# Fitting a minibinder to a Dendrobium Pol polyprotein

The target comes from the Dendrobium retrovirus-related Pol polyprotein from transposon TNT 1-94: MKDKSMQQYLANIKLLVDSIASTGSNIDTEDVIIYILNGLPTSYNSFKTAIRTSLTPIDLDVLHALLCSEEINLQNEQQKESGIPTDTVALQAN

The starting binder has 74 residues: PKELYEMVKNMTIEEMIKFLDSIPEPTEEDIEILIDIMRAILAFGTMDFINEVGEKVVRKFLRLVKEREELLNN

Modelled complex:
Amino acid sequence: MKDKSMQQYLANIKLLVDSIASTGSNIDTEDVIIYILNGLPTSYNSFKTAIRTSLTPIDLDVLHALLCSEEINLQNEQQKESGIPTDTVALQAN
Amino acid sequence: PKELYEMVKNMTIEEMIKFLDSIPEPTEEDIEILIDIMRAILAFGTMDFINEVGEKVVRKFLRLVKEREELLNN
């Protein structure tokens, strides 16, 4: 079964980068980070802004971990908002 | 290569798969075309596009390179 997750995306980016590098044409890490960010769905727009405005340079391993964590966060928030019934205890507090 | 990049930028997933399937045999021109396509996919591809076609294009490229090198060495 094919997994259409962030891990799949980042693995495919790595496959593309490594294959191009095998021809003797390296791609700078900064460019790889740009390509990863440009391909993200719009639900990641706030994440992209945070990375692009960061005062600290980020490496690919850290970006990988952050993207996988953000995928989990977005999935959890979508699941909570997408109609899972919530018992409301309204009106007992102000 | 600019024309190729604009072509890839505007391709659908199905169009890219069909294009890759049209390259069944290795040639030197096909290898260079695949390198340019991989660069374009990397630079312009969305997550969905790359998840659907990234592995396929890399496998096609690596098989062609391996077959080319075996022909030259054998």

The site is mostly helical. Target residues Y9, I13, L16, V17, I20 and Y35 offer a hydrophobic surface, accompanied by polar Q8, N12, S19 and T23. The binder meets it with helices 3 and 4. All structures and binding outcomes here are computed, not measured.

Each round edits the template, the best design so far. Edited positions belong to the binder; residues written like Y9 belong to the target unless marked otherwise.

## Helix 4 and the surface around target Y9

Problem 1. The edits are R to K at position 39, I to L at 50 and N to F at 51. The arginine touches I20, the isoleucine Y9 and N12, and the asparagine Q8 and Y9. Is predicted binding better or worse than the template's?

Solution. Worse, so the template stays. The lysine adds a hydrogen bond to S25 and the leucine reaches I13. The phenylalanine lies against K4, Q8 and Y9 but loses asparagine's hydrogen bonds, which may contribute to the decline.

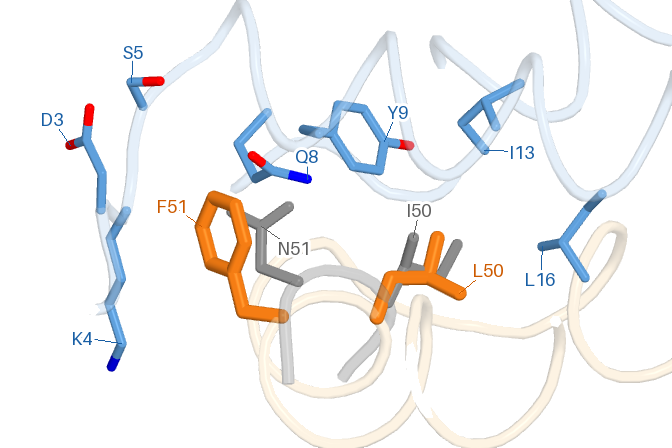
N to F at 51 and I to L at 50 near Q8, Y9 and I13, with old side chains gray, new ones orange and target residues blue. These views use one predicted model apiece and draw its polar contacts as dashes; the description keeps to bonds found in a majority of the models.

Problem 2. Take E to P at position 55, which grazes N12, and L to E at 62, which has no lasting contact. Is the pair harmful or helpful to the modelled complex?

Solution. Roughly neutral, and it is not kept. Proline rests on N12 and glutamate brushes S19. Binder N51 gains a hydrogen bond to N12 while backbone bonds from positions 50 and 51 disappear, possibly an even trade.

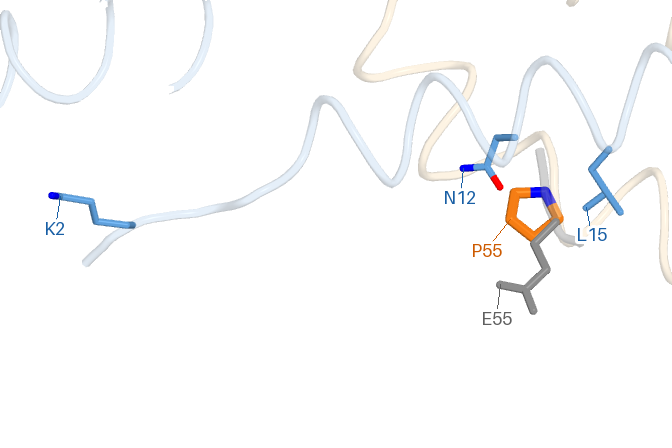
E to P at 55, beside N12 and L15.

## Helix 3 and the hydrophobic centre

Problem 3. Consider A to V at position 43, T to S at 46 and E to I at 52. The alanine meets Y35, the threonine skims G39, and the glutamate has no steady partner. Should we expect a downgrade?

Solution. No, essentially a lateral move, leaving the template unchanged. Each replacement has the same contacts as its predecessor, which probably explains the tie.

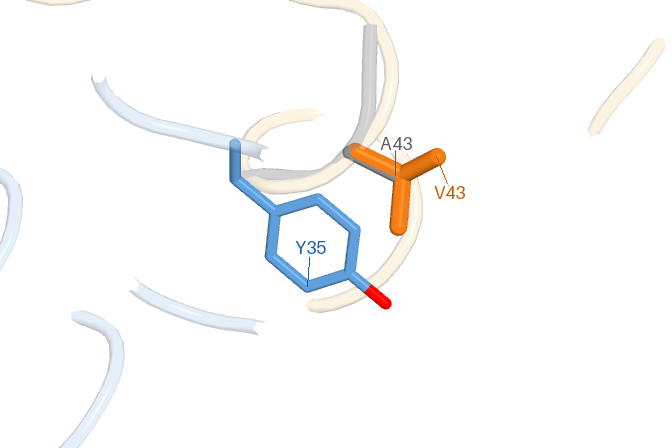
A to V at 43, beside Y35.

Problem 4. This round makes M to N at position 38, N to H at 51 and G to F at 54. The methionine covers L16, S19 and I20, the asparagine bonds to Q8 and Y9, and the glycine grazes N12 and L16. Is binding expected to improve or worsen?

Solution. To worsen greatly, and the edits are dropped. The variant has no reliable placement, so no contacts explain the loss. Polar asparagine may suit L16 and I20 poorly, or a ring may not fit where glycine sits.

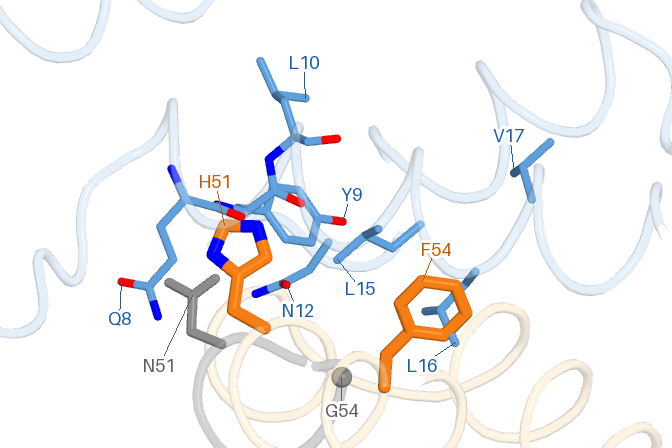
N to H at 51 and G to F at 54, overlaid on the template's pose near Y9, N12 and L16.

Problem 5. Try R to V at position 39, L to Y at 42 and M to Y at 47. The arginine touches I20; the leucine I13, V17 and Y35; the methionine S5, M6, Y9 and P41. Does this harm or help the predicted complex?

Solution. It does severe harm and is discarded. Valine meets Y35, while tyrosine 47 keeps methionine's partners and adds hydrogen bonds. Tyrosine 42 leaves V17 and Y35 and bonds to the N12 backbone. Perhaps its hydroxyl is unwelcome in the hydrophobic centre, though no edit is isolated.

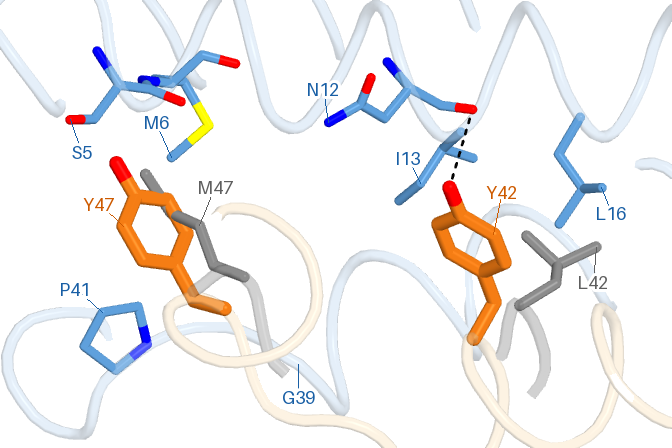
M to Y at 47 and L to Y at 42, with S5, M6, N12 and I13.

Problem 6. The edits are A to F at position 43, E to Q at 55 and V to D at 57. The alanine rests on Y35, while the others brush N12 and L16 respectively. Is this a predicted downgrade?

Solution. Yes, a large one, so the template stands. No dependable bound structure emerges to explain it. A charge near hydrophobic L16 and a rigid ring crowding Y35 are both plausible causes.

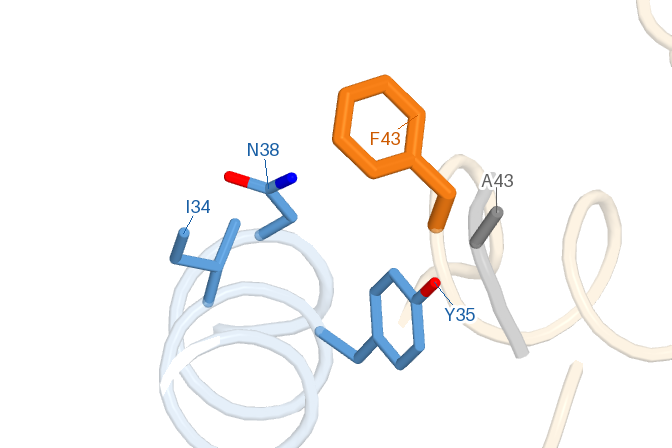
A to F at 43, with I34, Y35 and N38.

Problem 7. Take A to M at position 43, against Y35, and L to Q at 62, which lacks steady contact. Would the variant bind better or worse in the model?

Solution. Better, and it becomes the template. Methionine still touches only Y35, and glutamine finds no regular partner. A longer, flexible side chain might cover the ring more fully, but either edit could be responsible.

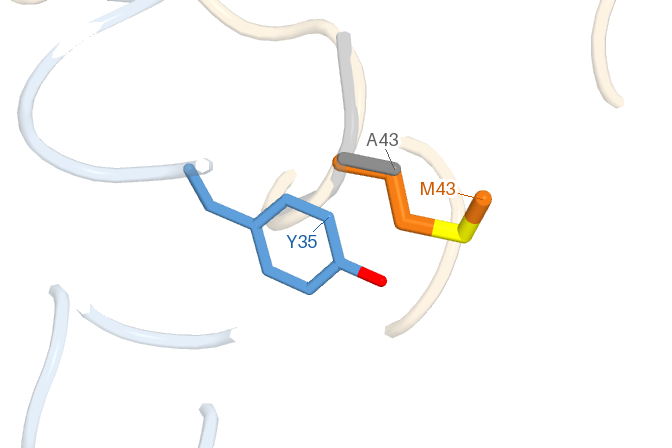
A to M at 43, beside Y35.

Problem 8. Next come M to I at position 38, which covers L16, S19 and I20, and L to F at 42, which meets I13, V17 and Y35. Are they predicted to harm or help?

Solution. Neither, and they are not retained. Isoleucine keeps the same partners, while phenylalanine additionally reaches L16, I20, I27 and V32. The centre apparently accepts a nonpolar ring, although broader contact brings no net gain here.

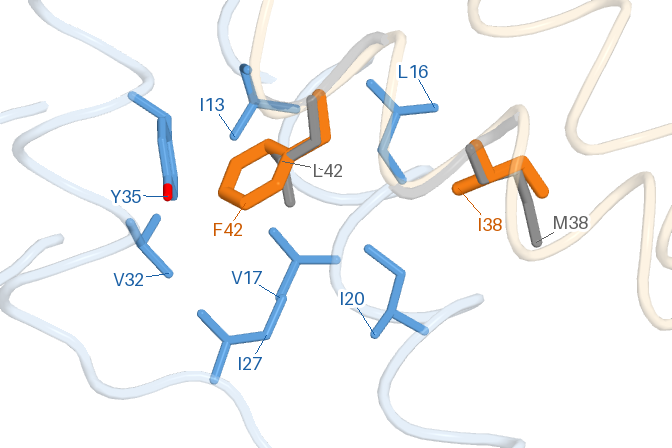
L to F at 42 and M to I at 38, among L16, I20, I27 and Y35.

## The rim and the binder's body

Problem 9. Consider I to H at position 35, N to R at 51 and E to Y at 55. The isoleucine touches T23, the asparagine bonds to S5, Q8 and Y9, and the glutamate skims N12 and L15. Does the prediction amount to a downgrade?

Solution. No, a sideways step, and the template holds. Histidine hydrogen-bonds to T23, arginine bonds to S5, Q8 and N12, and tyrosine leans on L15. This polar rim seems to accept alternative bonding arrangements.

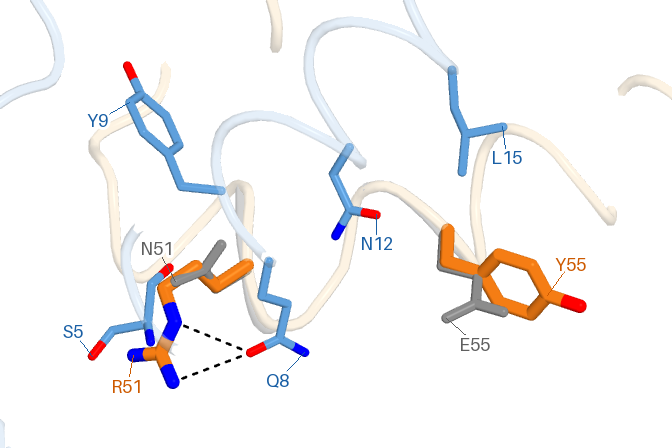
N to R at 51 and E to Y at 55, near S5, Q8, N12 and L15.

Problem 10. Try I to T at position 41, which brushes L16, and E to L at 55, which brushes N12 and L15. Is computed binding stronger or weaker?

Solution. About the same, so neither edit stays. Both contacts remain glancing, probably too light for polarity to matter much.

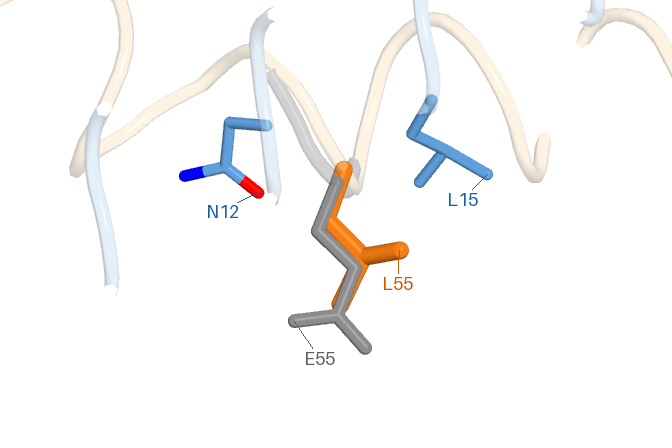
E to L at 55, beside N12 and L15.

Problem 11. The edits are L to I at position 20, without steady target contact, and G to A at 54, grazing N12 and L16. Are they harmful or helpful in the model?

Solution. Roughly neutral, and they are set aside. Position 20 remains uninvolved. Alanine settles against N12 and L16, while binder I50 loses its backbone bond to N12. There appears to be room for a methyl group.

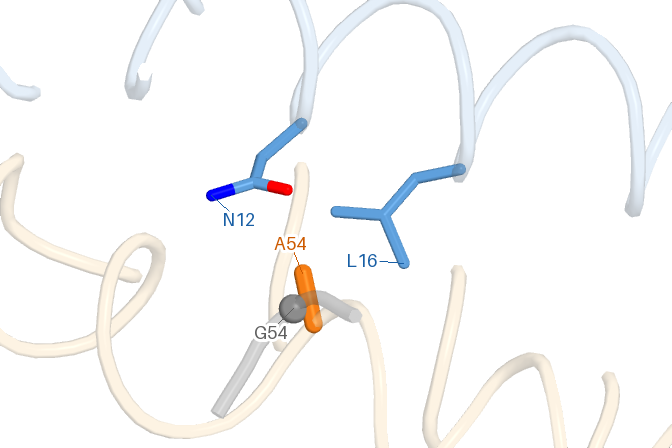
G to A at 54, beside N12 and L16.

Problem 12. Take P to S at position 1, E to M at 6 and I to T at 37. None of the old residues consistently touches the target. Should the variant count as a predicted downgrade?

Solution. No, an upgrade, and all three edits join the template. The new residues also lack steady target partners, so contacts do not explain the gain. An effect on the binder's own fold is possible.

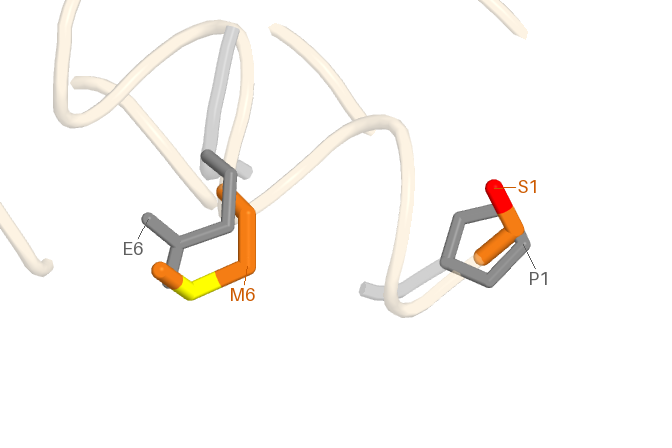
P to S at 1 and E to M at 6, with no target residue close enough to draw.

## The helical face from target N12 to T23

Problem 13. This round makes L to F at position 42, E to F at 55 and Q to R at 62. The leucine meets I13, V17 and Y35, while the others skim N12 and S19 respectively. Is better or worse binding predicted?

Solution. Neither, so the template is unchanged. Phenylalanine 42 again adds L16, I20, I27 and V32, and the other two add only faint contact with L15. Leucine may already bury enough of the centre.

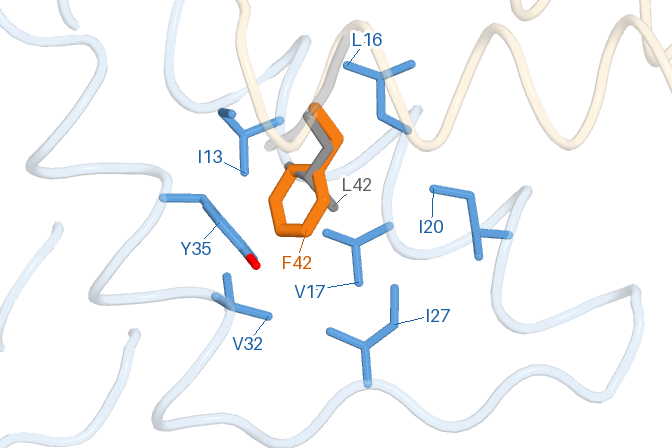
L to F at 42, among I13, V17, I27, V32 and Y35.

Problem 14. Consider I to Y at position 50, resting on Y9 and N12, and E to K at 55, grazing N12. Do they help or harm the computed complex?

Solution. They harm it greatly and are dropped. Tyrosine adds I13 and L16, and lysine brushes Q8 and N12, but binder N51 loses Q8 and binder M38 loses S19. The ring may wedge the helices apart, though lysine's charge could also matter.

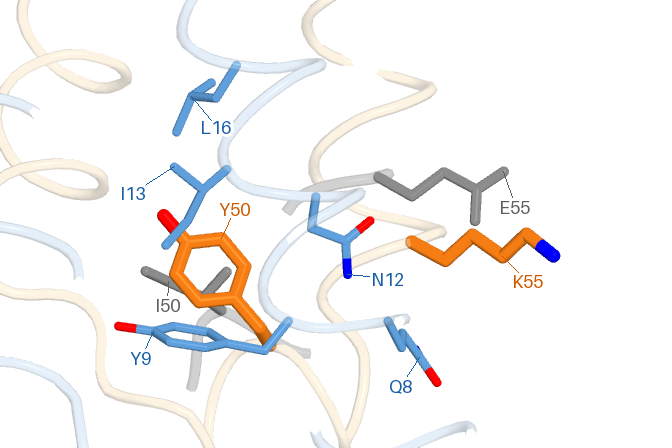
I to Y at 50 and E to K at 55, near Q8, Y9, N12 and I13.

Problem 15. Try L to I at position 42, touching I13, V17 and Y35, and I to V at 50, touching Y9 and N12. Is a downgrade expected?

Solution. No, essentially a tie, and the template remains. Isoleucine trades I13 for L16 and I27, while valine picks up I13 but loses the backbone bond to N12. Similar aliphatic side chains seem able to share this surface differently.

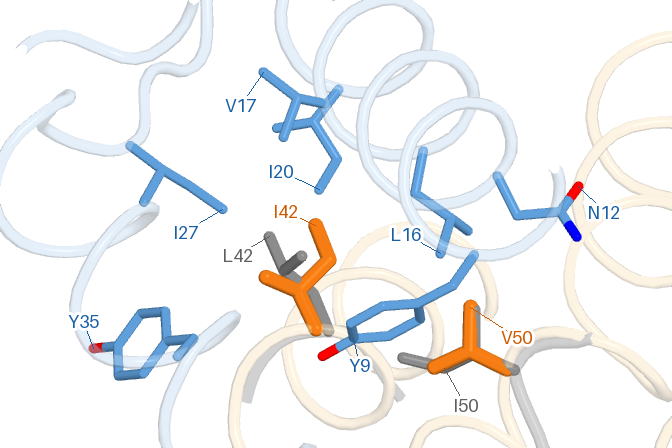
L to I at 42 and I to V at 50, with Y9, N12, V17 and Y35.

Problem 16. The edits are I to Y at position 41, brushing L16, and F to S at 61, covering S19 and T23. Would modelled binding be better or worse?

Solution. Far worse, so neither is kept. Tyrosine presses on L16, but serine has no stable contact. S19 loses binder V58 and meets binder Q62 instead. Removing the broad ring is a likely cost, although tyrosine's bulk cannot be excluded.

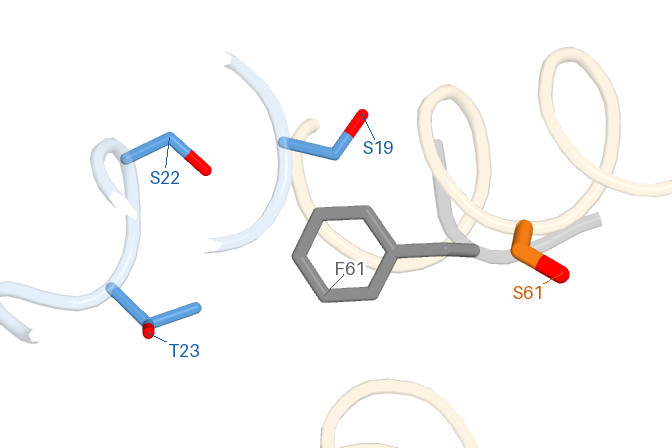
F to S at 61, near S19, S22 and T23.

## The whole interface

The best design comes from round 12. It carries P to S at position 1, E to M at 6, I to T at 37, A to M at 43 and L to Q at 62. Its interface is confidently modelled, and it is predicted to bind better than the start.

Its sequence is: SKELYMMVKNMTIEEMIKFLDSIPEPTEEDIEILIDTMRAILMFGTMDFINEVGEKVVRKFQRLVKEREELLNN

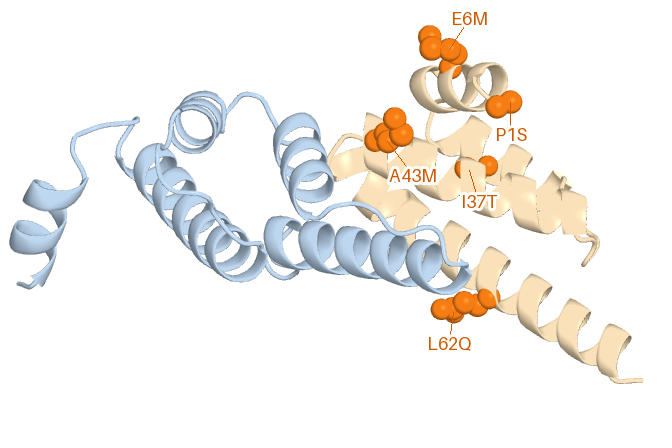
The final complex, with the target pale blue, the binder pale orange and side chains that differ from the start as orange spheres.

The predictions favor a hydrophobic binder face: methionine or isoleucine at 38, leucine, isoleucine or phenylalanine at 42, and isoleucine or valine at 50. Around it, the best design places methionine 43 on Y35, methionine 47 near M6 and P41, valine 58 on L15 and L16, and phenylalanine 61 over S19 and T23. Position 51 appears to suit a hydrogen-bonding side chain, while 55 tolerates considerable variety.

Because the edits come in groups, the cautions are inferences. The predictions lean against polar groups at 38 and 42, charge at 57, aromatic rings at 43, 50, 51 and 54, and a small residue at 61. They favor preserving the hydrophobic fit and its bordering hydrogen bonds over simply adding contacts.